The target was a nucleoside deaminase from Chloroflexota.

Target sequence: MPQTKQSKHEHYMQRCLEVARSAVKAGNLGVGSVIVKDETIVAEAGETLPAQPDPAGHAELIAIRRACQILNTLDLSDCILYTTAEPCWMCSYAIRATGIQQVVCGAATPDVGGISTAYPLLTDATISGWGPPPHVTTGVLAAECAAVRQLPPKQ

Starting binder sequence: QDPRRLRRRMRSLLEWFRVENGLSDEEYEAIRRRYEDAGDKEGFRAFIAELHRVRKAKRRAAAQ

Predicted starting complex, target first:
Amino acid sequence: MPQTKQSKHEHYMQRCLEVARSAVKAGNLGVGSVIVKDETIVAEAGETLPAQPDPAGHAELIAIRRACQILNTLDLSDCILYTTAEPCWMCSYAIRATGIQQVVCGAATPDVGGISTAYPLLTDATISGWGPPPHVTTGVLAAECAAVRQLPPKQ
Amino acid sequence: QDPRRLRRRMRSLLEWFRVENGLSDEEYEAIRRRYEDAGDKEGFRAFIAELHRVRKAKRRAAAQ
Repeated sequence: MPQTKQSKHEHYMQRCLEVARSAVKAGNLGVGSVIVKDETIVAEAGETLPAQPDPAGHAELIAIRRACQILNTLDLSDCILYTTAEPCWMCSYAIRATGIQQVVCGAATPDVGGISTAYPLLTDATISGWGPPPHVTTGVLAAECAAVRQLPPKQ
Repeated sequence: QDPRRLRRRMRSLLEWFRVENGLSDEEYEAIRRRYEDAGDKEGFRAFIAELHRVRKAKRRAAAQ
């Protein structure tokens, strides 16, 4: 395993990029996510849109659901989410609802992102009844993450 | 931010939330109607706070 925090983040982001590339080959947008617990990937997923008619087919949300199923819990507070794209508001809600303590992402998501936009749901400490927001690291392999997102889905 | 894009994403979130938490058609429509015109940060936060309150209520009911 990499010895520094940054090299550990890049290690897992490289896996997200592999997952994102597989999503493109399957006819989907190039977004990939992994859930890590105790330095082990417990779940991973690529975007399933537009190939599947599922409005919740975002890589982050699918990975979260899989992690909950594999770990048999709704509590992911000991997990780190890695994803190639800044989580949108839907995925940000799911991250907050499961208590994920750390999010590491690559490329920004304009307009609807939960970190970099006017509505930073992922980092908002003011919403009643939620626990503290996760720690967020952005920009990890950002150029590679942006590039894979721009690939046209395979036809 | 573009209010139409915000409303579209709020609708997508509500649809996912409906399935995850087993909202009835009546519950879904009540939330949708109350927040369908939210186009600003205050409205978005109120919408999110309401979803969280509903989720907590559903979890308590399921635990009993």

Every structure and every change in binding described here came from computation, and none was measured.

## Mutant 1

Introducing S12P and K41L into the binder greatly increased its predicted affinity for the target. The starting design had no reliable pose, but this one docked. Leu41, in the binder's third helix, packed against the target's Tyr119, while Pro12, in the first helix, just grazed the target's Pro55 and Met90. Leucine plausibly suited that aromatic ring better than a charged lysine, though the edits could not be credited separately. This became the reference, the best design so far and the base for further edits.

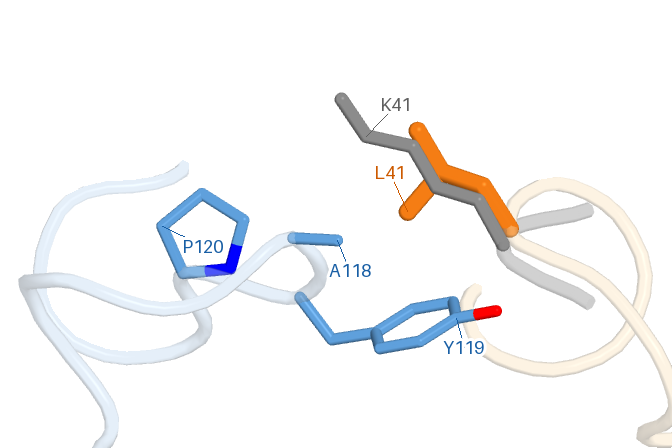
K41L near the target's Ala118, Tyr119 and Pro120, with the old side chain in gray, the new one in orange and target residues in blue. The close-ups each come from a single predicted structure, whose polar contacts are dashed; the text counts only contacts that most of the models share.

## Mutant 2

The prediction for L6N, D40E and L41M placed this mutant far below the reference. No credible pose remained. The binder's Leu6 had packed against the target's Trp89 and Tyr119, Leu41 had also rested on Tyr119, and Asp40 had brushed it. Putting polar asparagine against those rings seemed the likeliest problem, although all three edits disturbed the same patch.

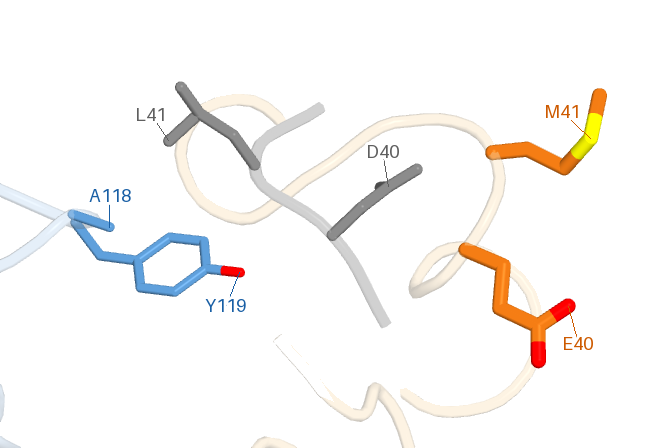
L41M and D40E laid onto the earlier pose, near the target's Ala118 and Tyr119.

## Mutant 3

When R9K, A38L and H52D went into the binder, modelled affinity rose. Lys9 kept the arginine's salt bridge to the target's Asp111 but left Trp89, and Leu38, in a loop, made no lasting contact. Asp52 still packed against the target's Trp130 and hydrogen-bonded to it. The histidine's bond to the target's Gly129 backbone disappeared, but the binder's Lys56 took it over, perhaps because the smaller aspartate left room. All three edits were carried forward.

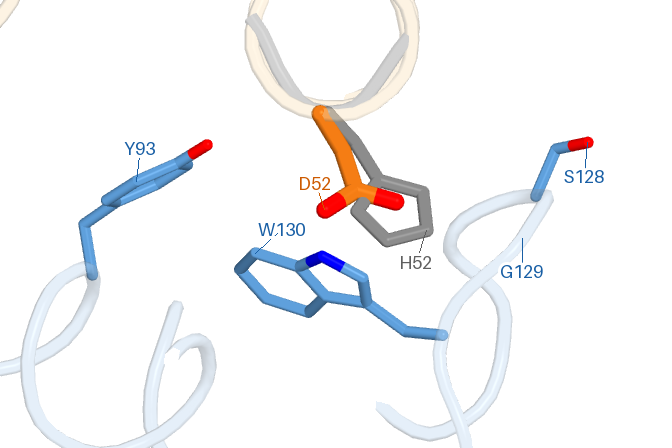
H52D beside the target's Tyr93, Ser128, Gly129 and Trp130.

## Mutant 4

With P12E and L51V present, the binder's hold was expected to loosen sharply. The pose became uncertain. Glutamate put a charge where the binder's Pro12 had lightly touched the target's Met90, and valine shortened a third-helix side chain that had packed on the target's Tyr93. Either could have spoiled a largely nonpolar contact.

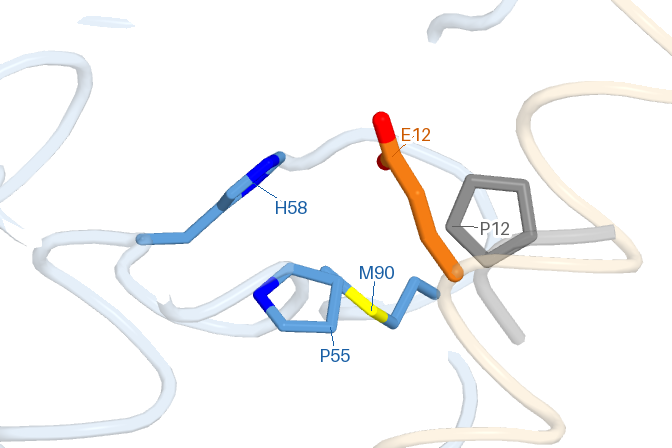
P12E near the target's Pro55, His58 and Met90.

## Mutant 5

Introducing E20D and D52Y decreased the computed affinity. The binder's Glu20 had formed a salt bridge with the target's Arg65, which the shorter aspartate did not maintain here. Tyr52 packed on the target's Gly129 and Trp130 and bonded to the Gly129 backbone, but the hydrogen bonds from binder residue 52 to Trp130 and from Lys56 to Gly129 were lost. The extra aromatic packing apparently did not repay the polar losses.

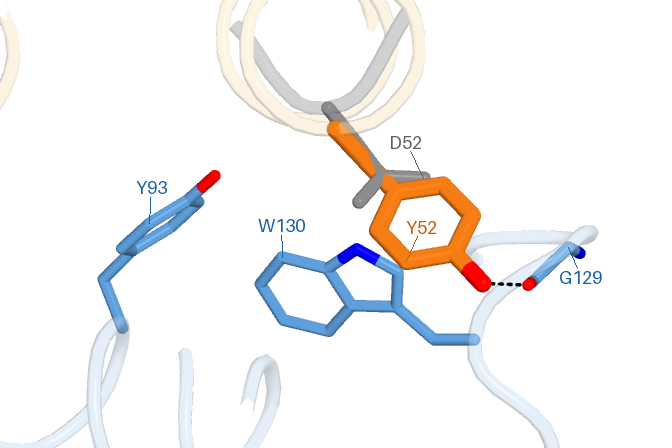
D52Y beside the target's Tyr93, Gly129 and Trp130.

## Mutant 6

The calculation put G22D with R59L above the reference, and both were retained. The contacts did not explain the gain. Binder position 22, in a loop, stayed clear of the target, and Leu59 only skimmed the target's Leu74, where the arginine had packed. The binder's Phe44 also lost its contact with the target's Trp89.

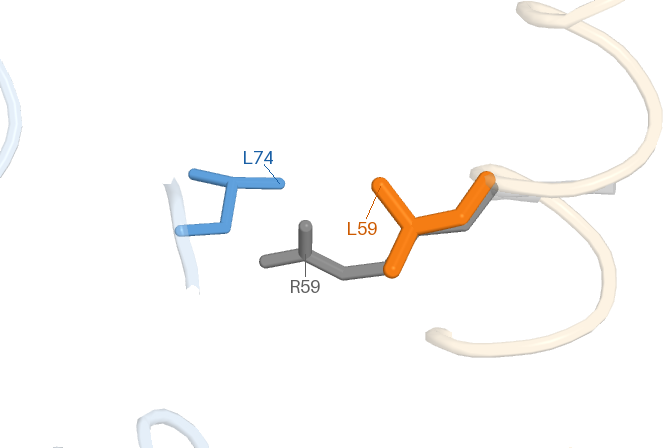
R59L next to the target's Leu74.

## Mutant 7

When D2S, M10F and F17H were put in, predicted affinity fell steeply. Binder position 2 made no stable contact either way. Phe10 kept the methionine's packing on the target's Trp89 and reached Tyr119 too, although the binder's Leu6 left Trp89. His17 still lay against the target's Tyr93, which gained a hydrogen bond from the binder's Asp52. The contacts gave no clear cause, but histidine is more polar than phenylalanine and may have been a poorer partner for that ring.

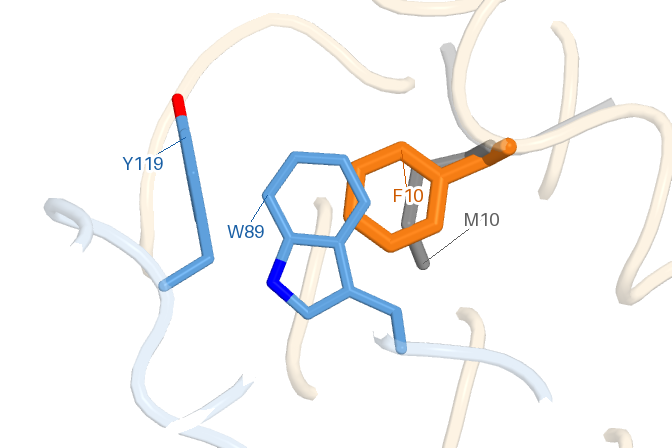
M10F with the target's Trp89 and Tyr119.

## Mutant 8

With M10F, F17H and A46E in place, the modelled grip on the target weakened greatly. The binder's residue 46 had no persistent contact as alanine or glutamate. Phe10 again spanned the target's Trp89 and Tyr119, while His17 now scarcely reached the target's Tyr93. Suspicion fell on the two edits shared with the previous mutant.

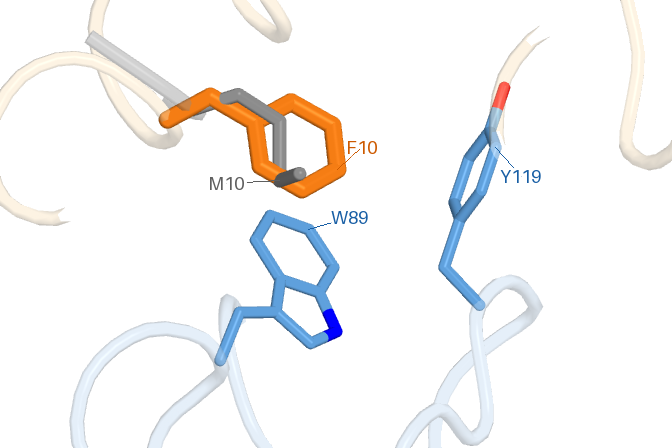
M10F alongside the target's Trp89 and Tyr119.

## Mutant 9

Introducing K9R, M10R and F17L cut predicted affinity severely. No dependable pose was found. Arginine had already been compatible with docking at binder position 9, so the other edits were more suspect. M10R placed a charge where methionine had packed on the target's Trp89, and F17L removed the ring that had met the target's Tyr93.

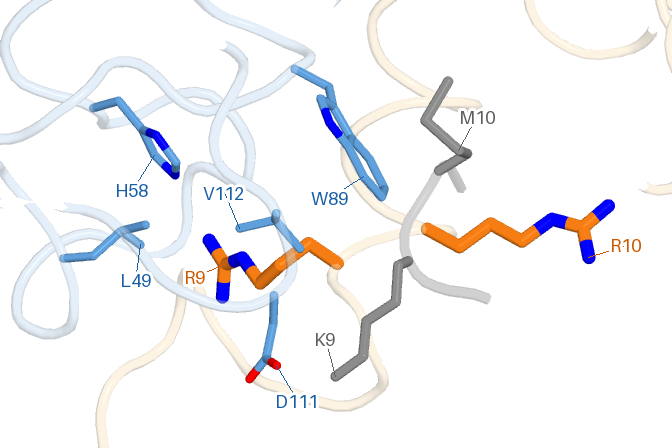
K9R and M10R near the target's Trp89, Asp111 and Val112.

## Mutant 10

Modelling of M10F and F17H on their own placed the pair far below the reference. The binder's Phe10 again covered the target's Trp89 and Tyr119. His17 made only glancing contact with the target's Tyr93, and a new hydrogen bond to that tyrosine from the binder's Asp52 did not compensate. The pair was therefore enough for the loss, and the weakened packing pointed toward F17H without isolating it.

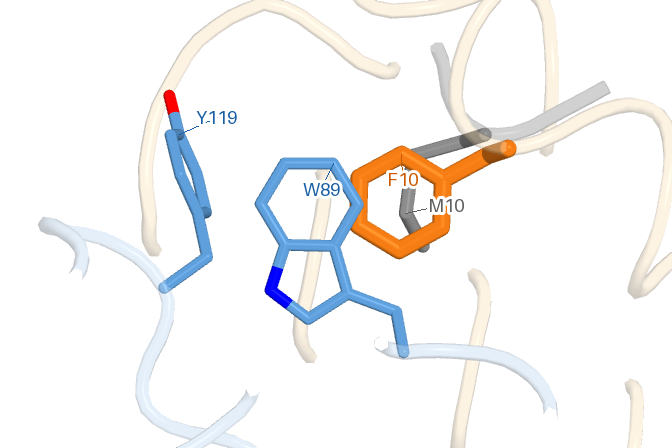
M10F against the target's Trp89 and Tyr119.

## Mutant 11

When W16Y and D52Y entered the binder, computed affinity dropped. Trp16, in the first helix, had covered the target's Ala56, Leu61, Met90, Tyr93 and Ala94, and the smaller tyrosine gave up both alanines. Tyr52 again lost the hydrogen bond to the target's Trp130 and replaced the binder's Lys56 at Gly129. The binder's Ile48 also lost its packing on Tyr93, and Arg55 its hydrogen bond there. Both edits could have contributed.

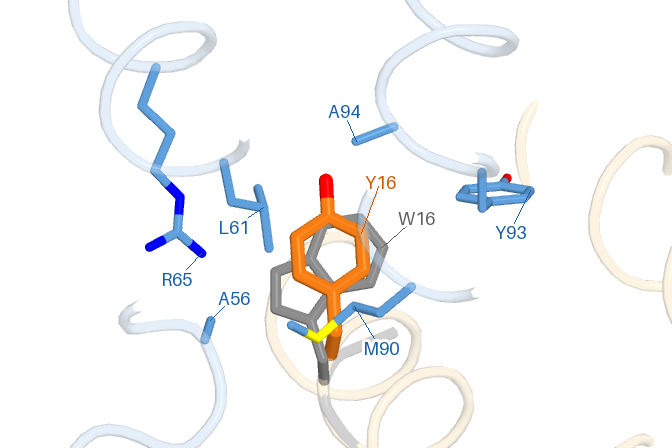
W16Y among the target's Ala56, Leu61, Met90, Tyr93 and Ala94.

## Mutant 12

With P12A, L13K and F44Y present, the binder's hold was predicted to slacken drastically. The mutant had no convincing pose. The binder's Leu13 had packed on the target's Met90 and Tyr93, so lysine would have brought a charge into a hydrophobic contact. F44Y added a hydroxyl where phenylalanine had met the target's Tyr119 and Leu121. Both seemed costlier than losing Pro12's light touch on Met90.

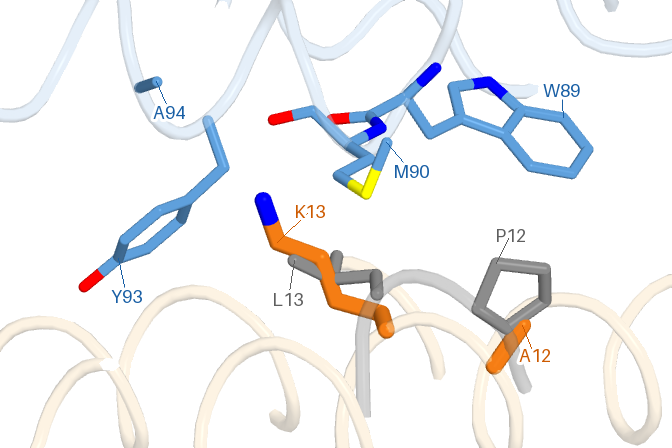
L13K and P12A laid onto the earlier pose, near the target's Trp89, Met90, Tyr93 and Ala94.

## Mutant 13

Introducing R5E, M10F, G43S and E50A raised the predicted affinity, and this became the reference. Phe10 bridged the target's Trp89 and Tyr119, this time with the binder's Phe17 intact, and the binder's Asp52 gained a hydrogen bond to the target's Tyr93. The gain came despite losing the binder's Arg5 salt bridge to Asp111 and Leu6 contact with Trp89. Ser43 and Ala50 made no regular target contact, though replacing glycine may have steadied the third helix. No edit could take sole credit, but F17H now looked the likely cause of the earlier paired losses.

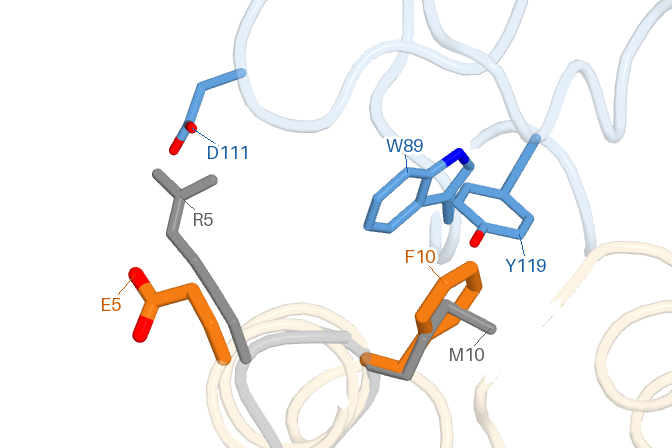
M10F and R5E with the target's Trp89, Asp111 and Tyr119.

## Mutant 14

The prediction for L6Y, F10A, F17L and E20D put them far below the reference. Tyr6 added packing on the target's Trp89 and a hydrogen bond to Tyr119, and Asp20 kept the Arg65 salt bridge this time. However, Ala10 no longer reached Tyr119, and Leu17 offered the target's Tyr93 no ring. The binder's Phe44 shifted from Tyr119 to Trp89, Ile48 left Tyr93, and Arg55 left Ala97. New bonds from the binder's Arg8 and Lys9 to the target's Asp111 apparently could not offset removing both phenylalanines.

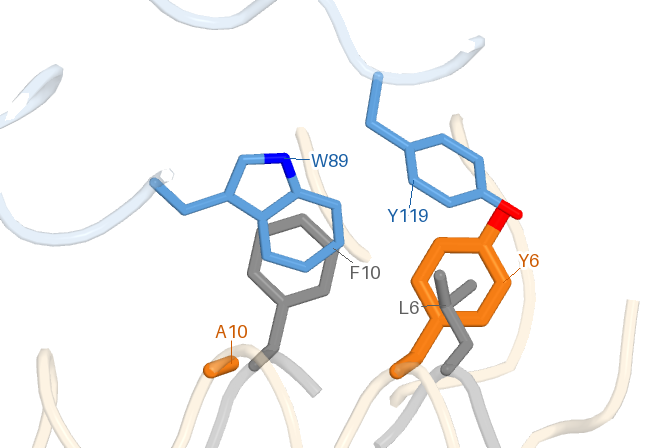
L6Y and F10A beside the target's Trp89 and Tyr119.

## Mutant 15

When D2S and G39R were put into the binder, modelled affinity stayed about the same. Both lay in binder loops. Position 2 remained free of the target, and arginine at 39 brushed the target's Tyr119 as lightly as glycine had. The reference was kept.

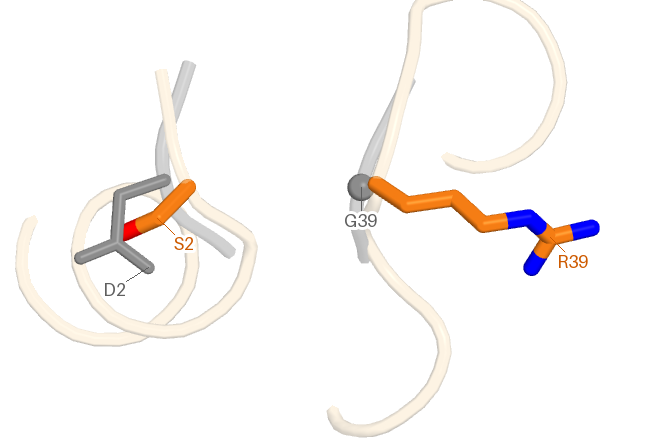
G39R and D2S, with no target residue close enough to draw.

## Mutant 16

With W16L, L41E and R55K present, the binder's hold was expected to loosen greatly. Leu16, like tyrosine before it, missed the target's Ala56 and Ala94, and Glu41 lost the leucine's faint contact with Ala118 and Tyr119. Lys55 still hydrogen-bonded to the target's Tyr93 but packed on Gly129 and Trp130 instead of Tyr93 and Ala97. Despite some new contacts nearby, the binder's Ile48 and Leu51 came off Tyr93, and Arg45 lost its bond to the target's Thr126. The third helix seemed to have been unseated.

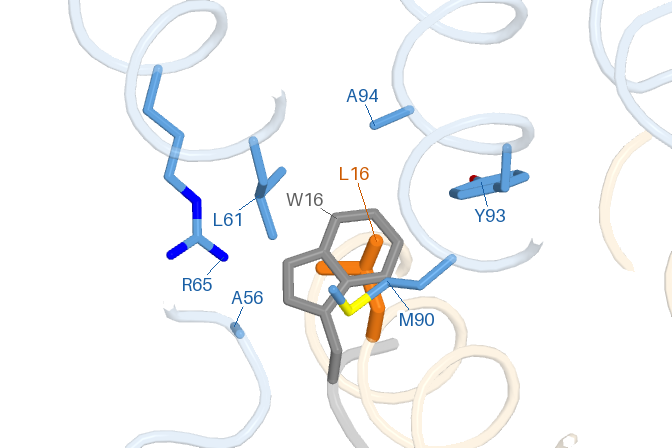
W16L among the target's Ala56, Leu61, Met90, Tyr93 and Ala94.

## Mutant 17

Introducing D37G, G39R and F47W increased the computed affinity, and all three were kept. Binder positions 37 and 47 made no sustained target contact, and Arg39 only grazed Tyr119, so any effect was probably indirect. The binder's Leu41 now packed on the target's Tyr119 and Arg45 on Asp124, while Lys9 left Val112, and Asp52 and Arg55 lost their hydrogen bonds to Tyr93. G39R had made little difference earlier, which hinted that the other edits reshaped the binder favorably.

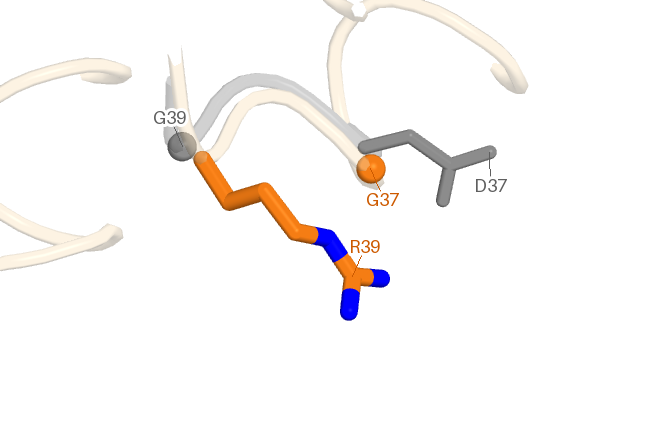
G39R and D37G, with no target residue near enough to show.

## The final design

Mutant 17 was the best overall, with a confidently modelled interface and predicted binding far above that of the start.

Final binder sequence: QDPRELRRKFRPLLEWFRVENDLSDEEYEAIRRRYEGLRDLESFRAWIAALDRVRKAKLRAAAQ

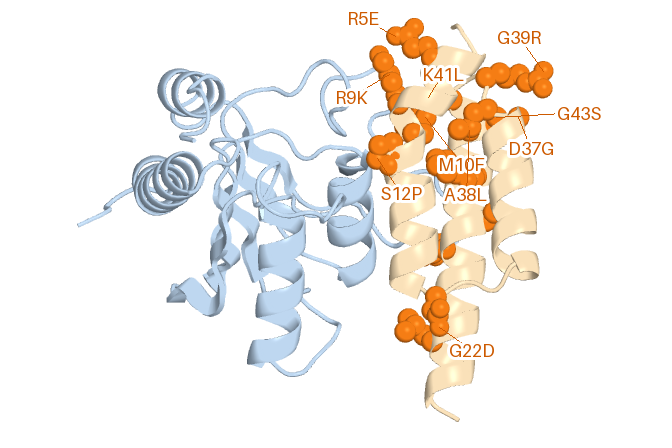
The whole final complex, with the target in pale blue, the binder in pale orange and side chains that differ from the start as orange spheres.

The predictions favored a broad hydrophobic face built from the binder's first and third helices. Around the target's Trp89 and Tyr119, they favored phenylalanine at binder position 10, with Leu6, Leu41 and Phe44 supporting it on Tyr119. The target's Tyr93 was covered by the binder's Leu13, Phe17, Ile48, Leu51 and Arg55. Position 16 did best as tryptophan, large enough to span the target's Leu61, Met90, Tyr93 and Ala94.

Around that core, the favored design paired the binder's Lys9 with the target's Asp111, Glu20 with Arg65, and Arg45 with Asp124 and Thr126. A small Asp52 bonded to the target's Trp130, with the binder's Lys56 on the Gly129 backbone.

Although edits always came in groups, the predictions argued against adding charge or polarity in the core, shrinking Trp16, replacing Phe17 with histidine or leucine, and putting tyrosine at 52. Extra hydrogen bonds and salt bridges did not rescue mutants that had given up central packing.